An exposed β-strand poses a mixed problem in recognition. Its backbone offers hydrogen bonds to almost any partner that can lie alongside, while its side chains set charged and greasy groups close together, and any charge stripped of water needs compensation. The site considered here combined strand residues with neighbouring helices, on a protein containing a ParE-like toxin domain from a type II bacterial toxin-antitoxin system.

The target sequence was: MYEIFLTNTANKSQKKLDKPLRLKIKDSLTQIANDPEGLGEKLTSPLTNIYSHHIKYTGKEFRIAYSIDTDNLIVIVHLIAAHENFYKKLKLLIDR

The starting binder, a nanobody of 124 residues, was: EVQLVESGGGVVQPGRSLRLSCAASGFTISDNVVHWVRQAPGKGLEWIGNIRRTGSTNYNPSLKSLVTISRDDSTNTLYLQMNSLRAEDTAIYYCAKSEVNIFVPGGVDFLDYWGKGTLVTVSS

In silico complex, binder last:
């Protein structure tokens, strides 16, 4: 089972969300910790080595972007965002 | 059953040092990310730091020079060493963990299991 570390950006994003959605995100993070490679969809270039997991909530989609450090058994969560802005925000994080 | 029991609190003079203990049962402390958190009178919860399964520690930057977290795997015990204590360090000190080892910088949002706490009073 992996440790889950949320970056400052990811944590700030999830704290803005309502409590029922934050509970669903915690559930998703638990599932990711158990099988991060099987649960998430691996993204393609230029977002290599990034996985995405999506959550449906009240007819909206949210996504969790993460990377996997298999040697240290840690999942690093980079972004939690609504689908509409997800890839734009994620590209800005990796280009900085 | 997961239990966390803090001890070592009491009344101490400013400038002194104190070591708190957290006895863990129902889980292996070295298989978990375990945290220290405090709550001063009339204040919110303040994350102090954690120790990862690897033994690496992370600290609240405002407290980093004053505290050290360690563990003893043979006794399944977590420690908080506090130095140069000040009146503002008066608080109930808790150890806590998440069910699935989720953690954030400076956050308590994912901590599921808490001890009852131990009171530290820093008084001249």
């Amino acid at each position: 089972m992996y440790e889950i570390f949320l970056t400052n950006t990811a944590n700030k994003s999830q704290k803005k969300l309502d409590k029922p959605l934050r509970l669903k995100i915690k559930d998703s993070l638990t599932q990711i910790a158990n099988d991060p490679e099987g649960l998430g969809e691996k993204l393609t270039s230029p977002l290599t080595n990034i996985y995405s997991h999506h959550i449906k909530y009240t007819g909206k989609e949210f996504r969790i972007a993460y990377s996997i450090d298999t040697d240290n058994l840690i999942v690093i969560v980079h972004l939690i965002a609504a689908h509409e802005n997800f890839y734009k925000k994620l590209k800005l994080l990796i280009d900085r | 059953e997961v239990q966390l029991v803090e001890s070592g609190g009491g009344v101490v003079q400013p400038g002194r040092s104190l070591r708190l203990s957290c006895a863990a049962s129902g889980f292996t402390i070295s298989d978990n990310v375990v945290h220290w958190v405090r709550q001063a009178p009339g204040k919110g919860l303040e994350w102090i730091g954690n120790i990862r399964r690897t033994g690496s520690t992370n600290y609240n930057p405002s407290l980093k020079s004053l505290v050290t977290i360690s563990r003893d795997d043979s006794t399944n015990t977590l420690y908080l060493q506090m130095n140069s204590l000040r009146a503002e360090d008066t608080a109930i000190y808790y150890c806590a963990k998440s069910e699935v080892n989720i953690f954030v910088p400076g956050g308590v949002d994912f901590l599921d299991y808490w001890g009852k706490g131990t009171l530290v009073t820093v008084s001249s």

All structures and outcomes were computed rather than measured, with effects on binding inferred from models of the complex. Residues were numbered sequentially along each chain, without an antibody numbering scheme. In each round a script applied one or two replacements to the best design so far, called the baseline.

In the starting model, the binder's CDR3 paired with the backbone of target Ile4 and Leu6 and reached towards the helices, while CDR1 and CDR2 met target Glu3.

The first round combined V33K in CDR1 with R52Y in CDR2. Binder Val33 had rested against target Glu3, and binder Arg52 had formed a salt bridge with that glutamate while touching target Ile74. The variant's predicted affinity for the target decreased sharply. No reliable complex emerged. Loss of the ion pair was a plausible cause, although the two replacements could not be separated.

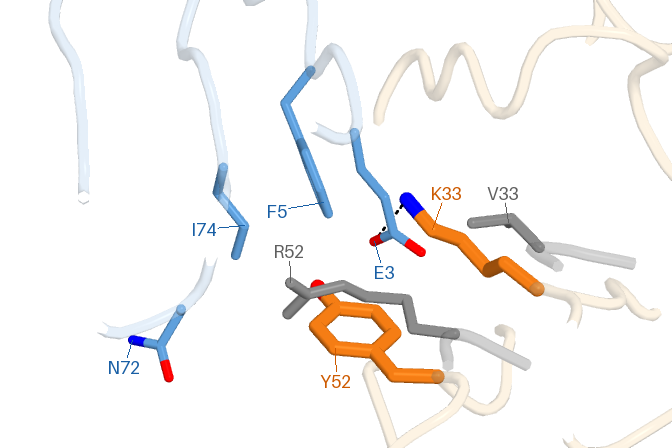
R52Y and V33K near target Glu3, Phe5, Asn72 and Ile74, with old side chains in gray, new ones in orange and target residues in blue. Only one of the repeated predictions is pictured each time, with dashes for its possible hydrogen bonds; a bond that most other predictions lack is treated as absent in the text.

Round two made P105T and D109Y in CDR3, where Pro105 had lain against target Phe5 and Asp109 had paired with target Lys15. Relative to the baseline, the variant was predicted to bind far worse. Its position on the target was uncertain. A nonpolar contact had been made more polar and a complementary charge removed, and either might have been costly.

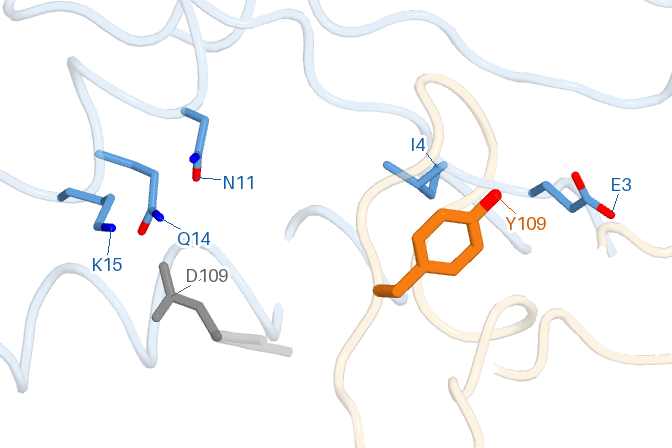
D109Y, with the variant laid onto the earlier design's pose, near target Asn11, Gln14 and Lys15.

Round three brought V33I and G107S. Binder Val33 had touched target Glu3, whereas binder Gly107 had no steady partner. The models suggested that the pair might render the binder more potent at binding the target, and both replacements entered the baseline. Ile33 still lay against the glutamate, and Ser107 just grazed target Asn11. A slightly fuller fit or a less flexible CDR3 might have helped, but the contacts did not settle which.

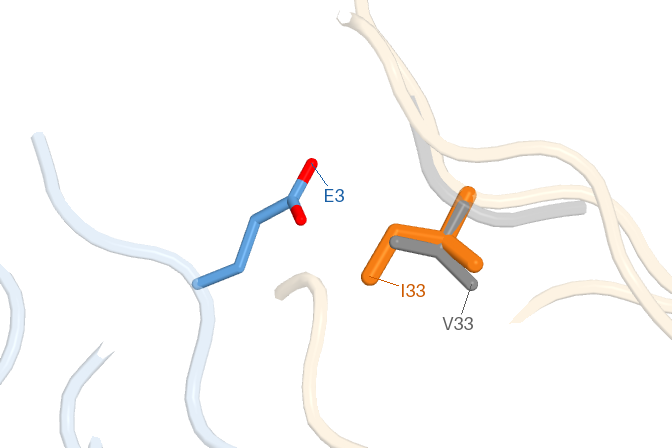
V33I beside target Glu3.

Round four tested R52Y alone. In the new baseline, binder Arg52 had bridged to target Glu3, touched target Ile74 and hydrogen-bonded to the backbone of target Asn72. Should the binder carry R52Y, its affinity was expected to fall steeply. No dependable binding arrangement was found. Tyrosine can donate a hydrogen bond but cannot balance a carboxylate's charge, which probably explained why this replacement was so damaging by itself.

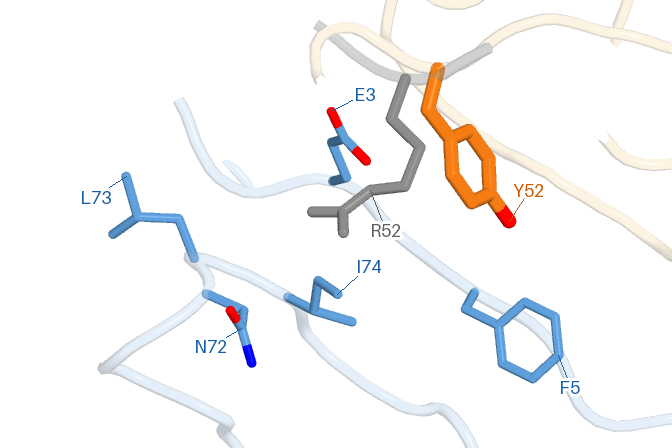
R52Y among target Glu3, Phe5, Asn72, Leu73 and Ile74.

Round five paired R53F with N101V. Binder Arg53, in CDR2, had held target Glu3 through a salt bridge and a backbone hydrogen bond, and had also bonded to the backbone of target Met1. Binder Asn101 had paired backbone to backbone with target Ile4. Computed affinity decreased greatly, and the variant could not be placed with confidence. Valine retains the backbone groups used at position 101, so suspicion fell more naturally on the lost arginine, though its effect was not isolated.

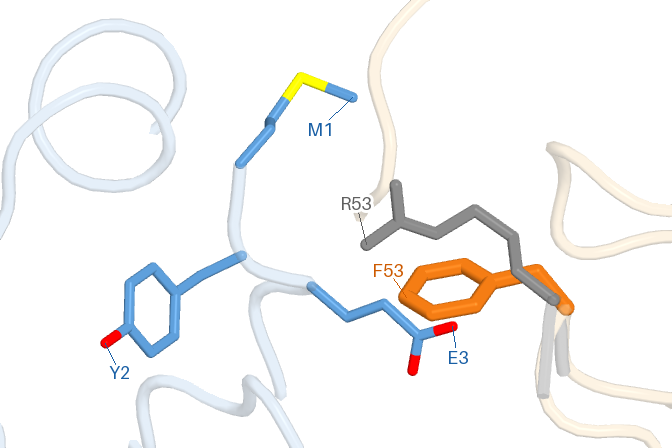
R53F beside target Met1, Tyr2 and Glu3.

Round six introduced I102F at a CDR3 position that had nestled against target Ile4 and Leu29. By prediction, the variant probably bound worse than the baseline. Phe102 kept those partners and added target Lys26, while binder Val100 reached target Met1. However, binder Arg52 left target Ile74, and binder Arg53 lost its backbone-mediated hydrogen bonds with target Met1 and Glu3. The larger ring seemed to be accommodated at the expense of the CDR2 fit.

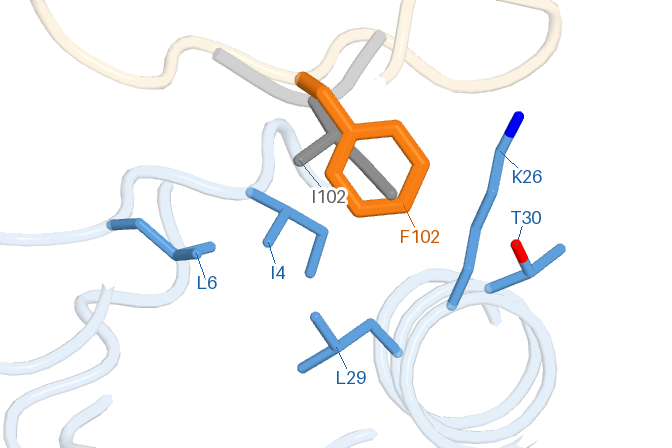
I102F among target Ile4, Leu6, Lys26, Leu29 and Thr30.

Round seven joined R52W to S107T. Binder Arg52 had engaged target Glu3, Asn72 and Ile74, while binder Ser107 had only brushed target Asn11. These replacements were predicted to leave the binder far less potent at binding the target. Modelling gave no trustworthy complex. The threonine's share was unknown, but the result echoed R52Y and suggested that aromatic bulk could not stand in for charge.

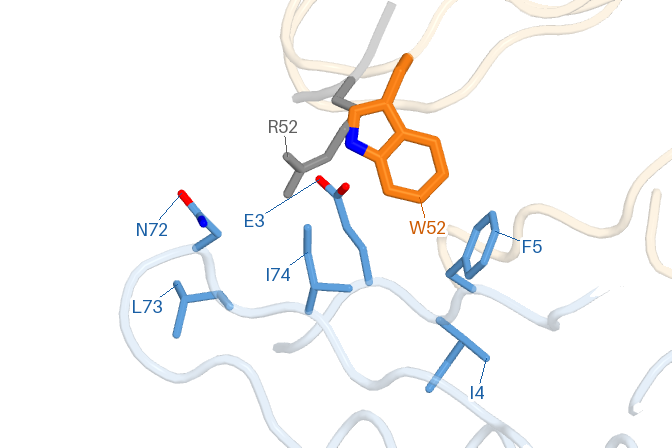
R52W near target Glu3, Phe5, Asn72 and Ile74.

Round eight made F110D. The binder's phenylalanine had lain against target Leu6, Gln14 and Lys26. With aspartate there, affinity was expected to fall a long way. Asp110 made only glancing contact with target Asn11, Gln14 and Lys26, and binder Asp109 lost its hold on Asn11. New hydrogen bonds from CDR2 to the target backbone did not compensate. Despite the nearby lysine, this patch apparently favored a broad nonpolar surface over a short acid that is costly to dehydrate.

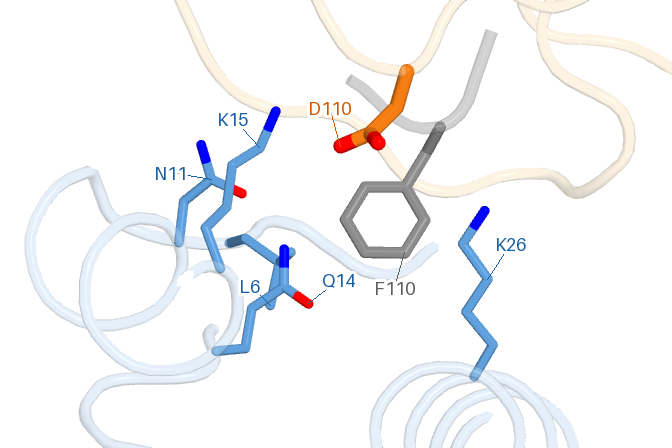
F110D among target Leu6, Asn11, Gln14, Lys15 and Lys26.

Round nine combined I102V and F103G. Binder Ile102 had touched target Ile4 and Leu29, and binder Phe103 had covered target Phe5 while its backbone paired with target Ile4 and Leu6. The variant's modelled affinity decreased severely. Val102 reached only Ile4, and Gly103 kept only the backbone bond to that same residue. Both replacements removed hydrophobic surface, and the flexibility of glycine may also have loosened the strand pairing.

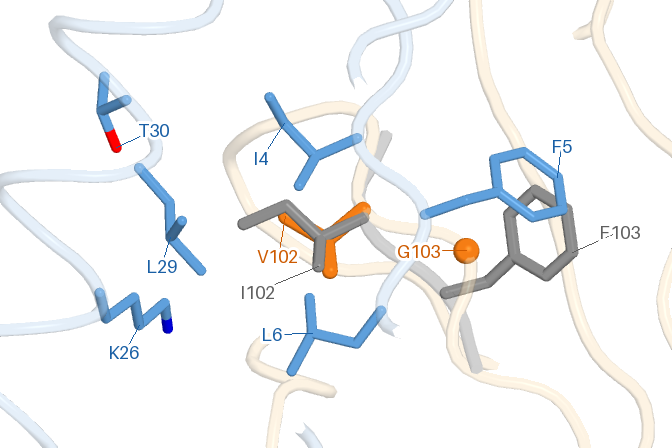
F103G and I102V near target Ile4, Phe5, Leu6 and Leu29.

Round ten tried I102L with V104W. Binder Ile102 had contacted target Ile4 and Leu29, and binder Val104 had contacted target Leu6 and Asn11. Relative to the baseline, the variant was predicted to bind worse. The binder shifted, leaving Leu102 on target Ile4 and Trp104 on target Phe5. Binder Asp109 gained a salt bridge to target Arg22, but binder Phe103 lost its backbone bond to Leu6. The indole may have been too large for the valine's place, although the leucine could also have contributed.

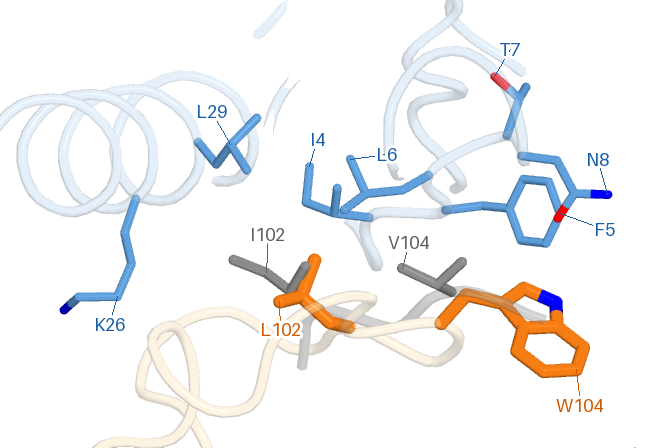
V104W and I102L near target Ile4, Phe5, Leu6 and Leu29.

Round eleven made F103I and D109Q. Binder Phe103 had paired with the target strand and rested on its Phe5, while binder Asp109 had a hydrogen bond to target Asn11 and a salt bridge to target Lys15. The calculation indicated that the pair might render the binder less potent at binding. Ile103 preserved the backbone pairing and the Phe5 contact, whereas Gln109 exchanged its former partners for a hydrogen bond to target Gln14. The missing charge was a likely contributor, but binder Arg52, Arg53 and Ile102 also lost contacts, and neither replacement was tested alone.

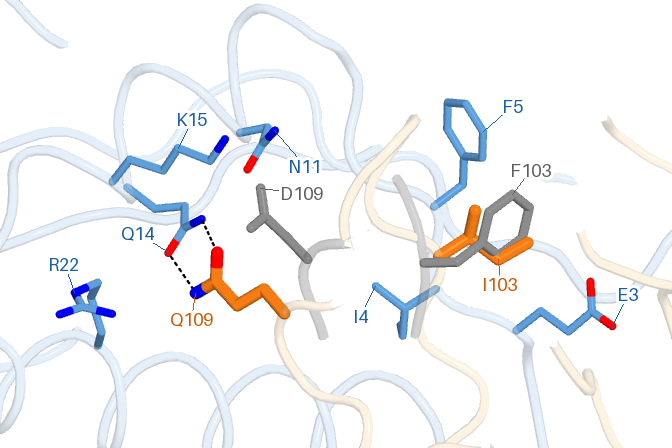
F103I and D109Q near target Ile4, Phe5, Asn11, Gln14 and Lys15.

Round twelve introduced I33R where the binder's isoleucine had leaned on target Glu3. Should the binder carry I33R, its predicted affinity would hold roughly steady, and the baseline kept Ile33. Arg33 formed a salt bridge with Glu3, but binder Arg53 lost its own, along with its other contacts to that residue. The new arginine appeared to displace an existing partner of the carboxylate, for little net gain.

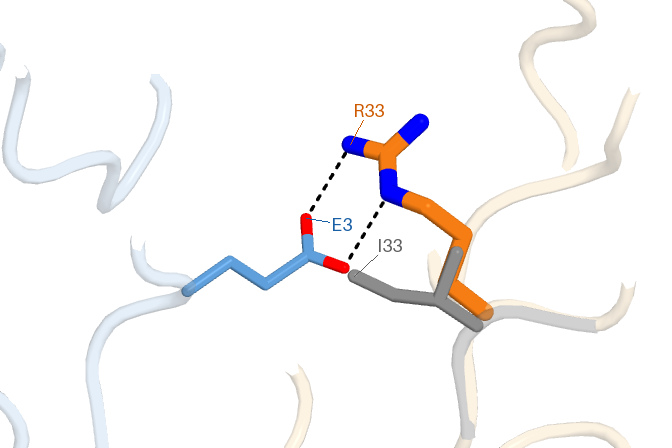
I33R beside target Glu3.

Round thirteen coupled R52L with F110N. Binder Arg52 had engaged target Glu3, Asn72 and Ile74, and binder Phe110 had covered target Leu6, Gln14 and Lys26. Predicted affinity decreased drastically, with no credible geometry to inspect. The variant removed a charge at one position and a nonpolar ring at the other, and both positions had already been sensitive to single replacements.

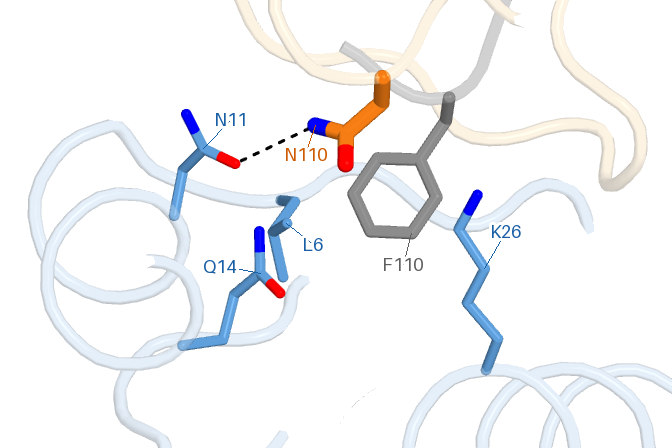
F110N among target Leu6, Asn11, Gln14 and Lys26.

Round fourteen made V100I in CDR3, where the valine had scarcely reached target Lys26 and Thr30. According to the models, the variant probably bound better than the baseline, which it replaced. Ile100 settled against Lys26, and binder Glu99 gained a salt bridge to the same lysine, although binder Ile102 parted from target Leu29 and binder Phe110 from Lys26. The extra carbon may have supported the lysine's aliphatic stem while the glutamate met its charged tip.

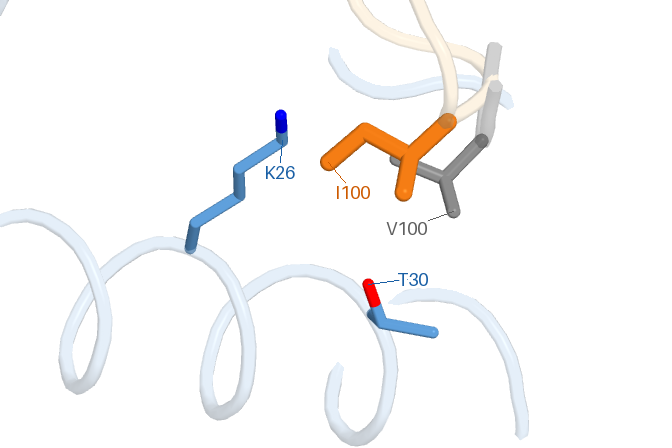
V100I beside target Lys26 and Thr30.

Round fifteen combined I100F and P105I. Binder Ile100 had rested on target Lys26, and binder Pro105 on target Phe5. Together the replacements were predicted to make the binder more potent at binding, and both were carried forward. Phe100 met target Thr30, and Ile105 stayed on Phe5. Binder Phe103 gained target Ile74, and binder Phe110 gained target Lys26 and Leu29. Broader nonpolar packing seemingly outweighed the loss of the binder's Glu99 salt bridge and of its Arg52 contacts with target Asn72 and Ile74.

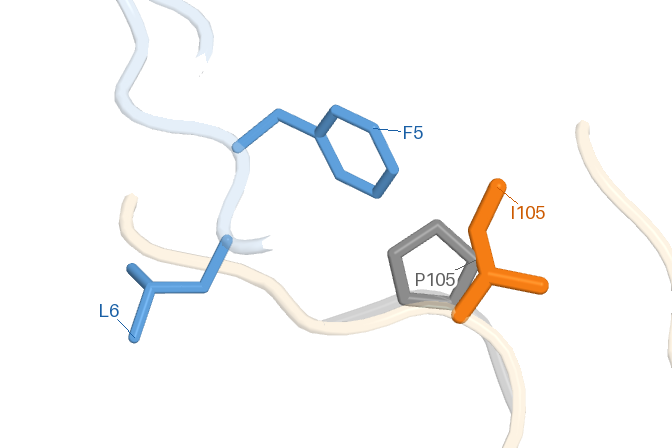
P105I beside target Phe5 and Leu6.

Round sixteen applied R52Y and F110V. Binder Arg52 had retained its salt bridge with target Glu3, and binder Phe110 had spanned target Leu6, Gln14, Lys26 and Leu29. With both replacements, affinity was expected to fall heavily. The prediction yielded no convincing complex. The improved baseline apparently could not absorb the loss of the ion pair together with a smaller side chain at position 110.

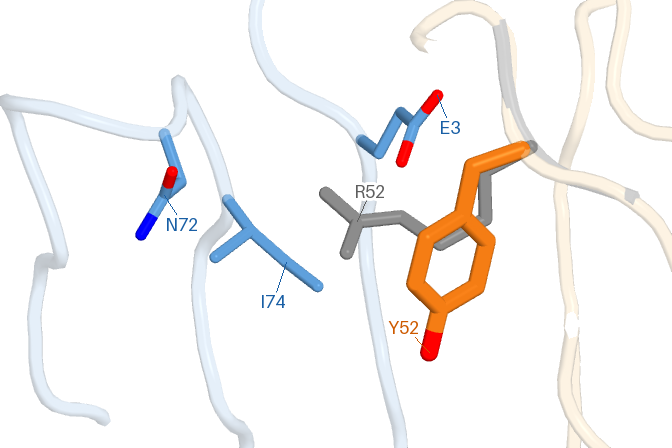
R52Y, with the variant laid onto the earlier design's pose, near target Glu3, Asn72 and Ile74.

Round seventeen paired R52Y with N101Y. Binder Arg52 had bridged to target Glu3, and the backbone of binder Asn101 had bonded to that of target Ile4. The variant's computed affinity decreased sharply, and its binding mode remained unresolved. Because R52Y alone had been so damaging earlier, little could be learned about tyrosine at position 101.

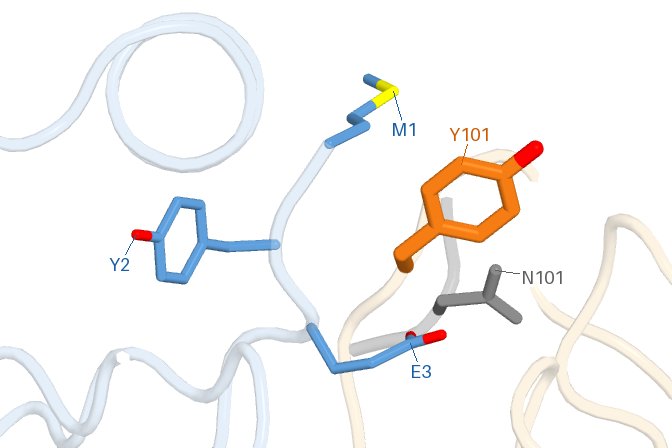
N101Y near target Met1, Tyr2 and Glu3.

Round eighteen made I105P, restoring the binder's original proline where isoleucine had pressed against target Phe5. Relative to the baseline, the variant was predicted to bind worse. Pro105 only skimmed target Phe5, Leu6 and Asn8, and binder Phe103 lost its packing against target Ile4 and Ile74, although binder Arg52 regained its bond to target Asn72. This reversal isolated a benefit of Ile105 in the presence of Phe100, probably from better coverage of Phe5 and better seating of Phe103.

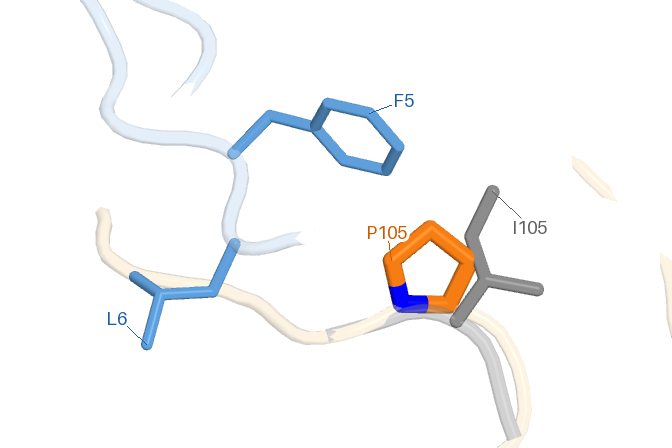
I105P beside target Phe5 and Leu6.

Round nineteen brought I33H and R53Y. Binder Ile33 had touched target Glu3, and binder Arg53 had bridged to it while also bonding to the backbone of target Met1. The models indicated that the pair might render the binder far less potent at binding. His33 hydrogen-bonded to Glu3, but Tyr53 merely lay against it. Binder Phe100 and Ile102 gained nonpolar contacts while Phe103 lost some. A hydrogen bond was probably a poor substitute for the arginine's ion pair, though the two effects were not separated.

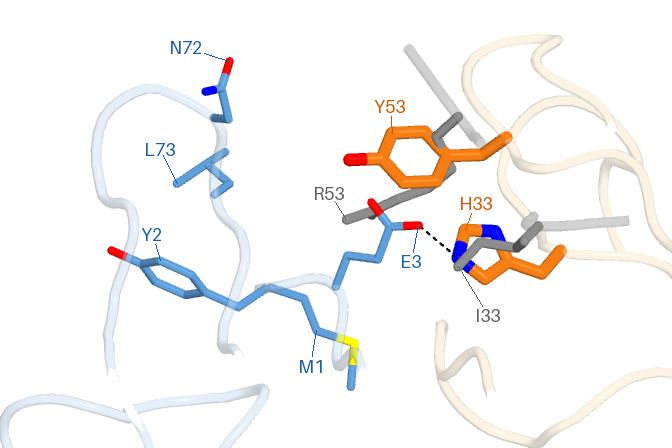
R53Y and I33H near target Met1, Tyr2, Glu3, Asn72 and Leu73.

The best design overall was the baseline established in round fifteen. It carried V33I, V100F, P105I and G107S relative to the start, had a confidently modelled interface, and was predicted to bind far better than the starting nanobody.

Its sequence was: EVQLVESGGGVVQPGRSLRLSCAASGFTISDNIVHWVRQAPGKGLEWIGNIRRTGSTNYNPSLKSLVTISRDDSTNTLYLQMNSLRAEDTAIYYCAKSEFNIFVIGSVDFLDYWGKGTLVTVSS

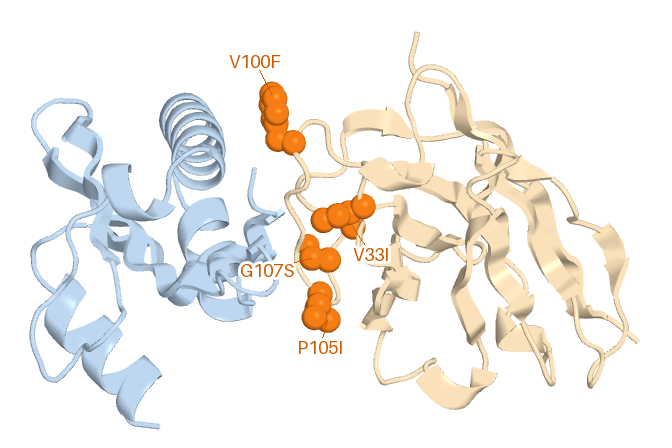
The whole final complex, with the target in pale blue, the binder in pale orange and the side chains that differ from the start as orange spheres.

The predictions favored a binder that paired with the target strand through the backbone of positions 101 and 103 and surrounded that pairing with well-fitted nonpolar side chains. Binder Ile102 suited target Ile4 and Leu29, binder Phe103 and Ile105 covered target Phe5, and binder Phe110 spanned target Leu6 and the adjoining helices. Position 100 benefited from isoleucine over valine and accepted phenylalanine, whose separate contribution remained unknown, as did those of Ile33 and Ser107.

Around this core the models favored matched charges, with binder Arg52 and Arg53 at target Glu3 and binder Asp109 at target Lys15. The evidence was clearest for Arg52, while the pairing of binder Asp112 with target Lys26 went untested. A further arginine at position 33 brought no predicted gain. The changes to avoid were uncharged residues at position 52, an acid at 110, an aromatic ring at 102 and a return to proline at 105. On the weaker evidence of paired replacements, the predictions also disfavored removing the charge at 53 or 109, glycine at 103 and tryptophan at 104.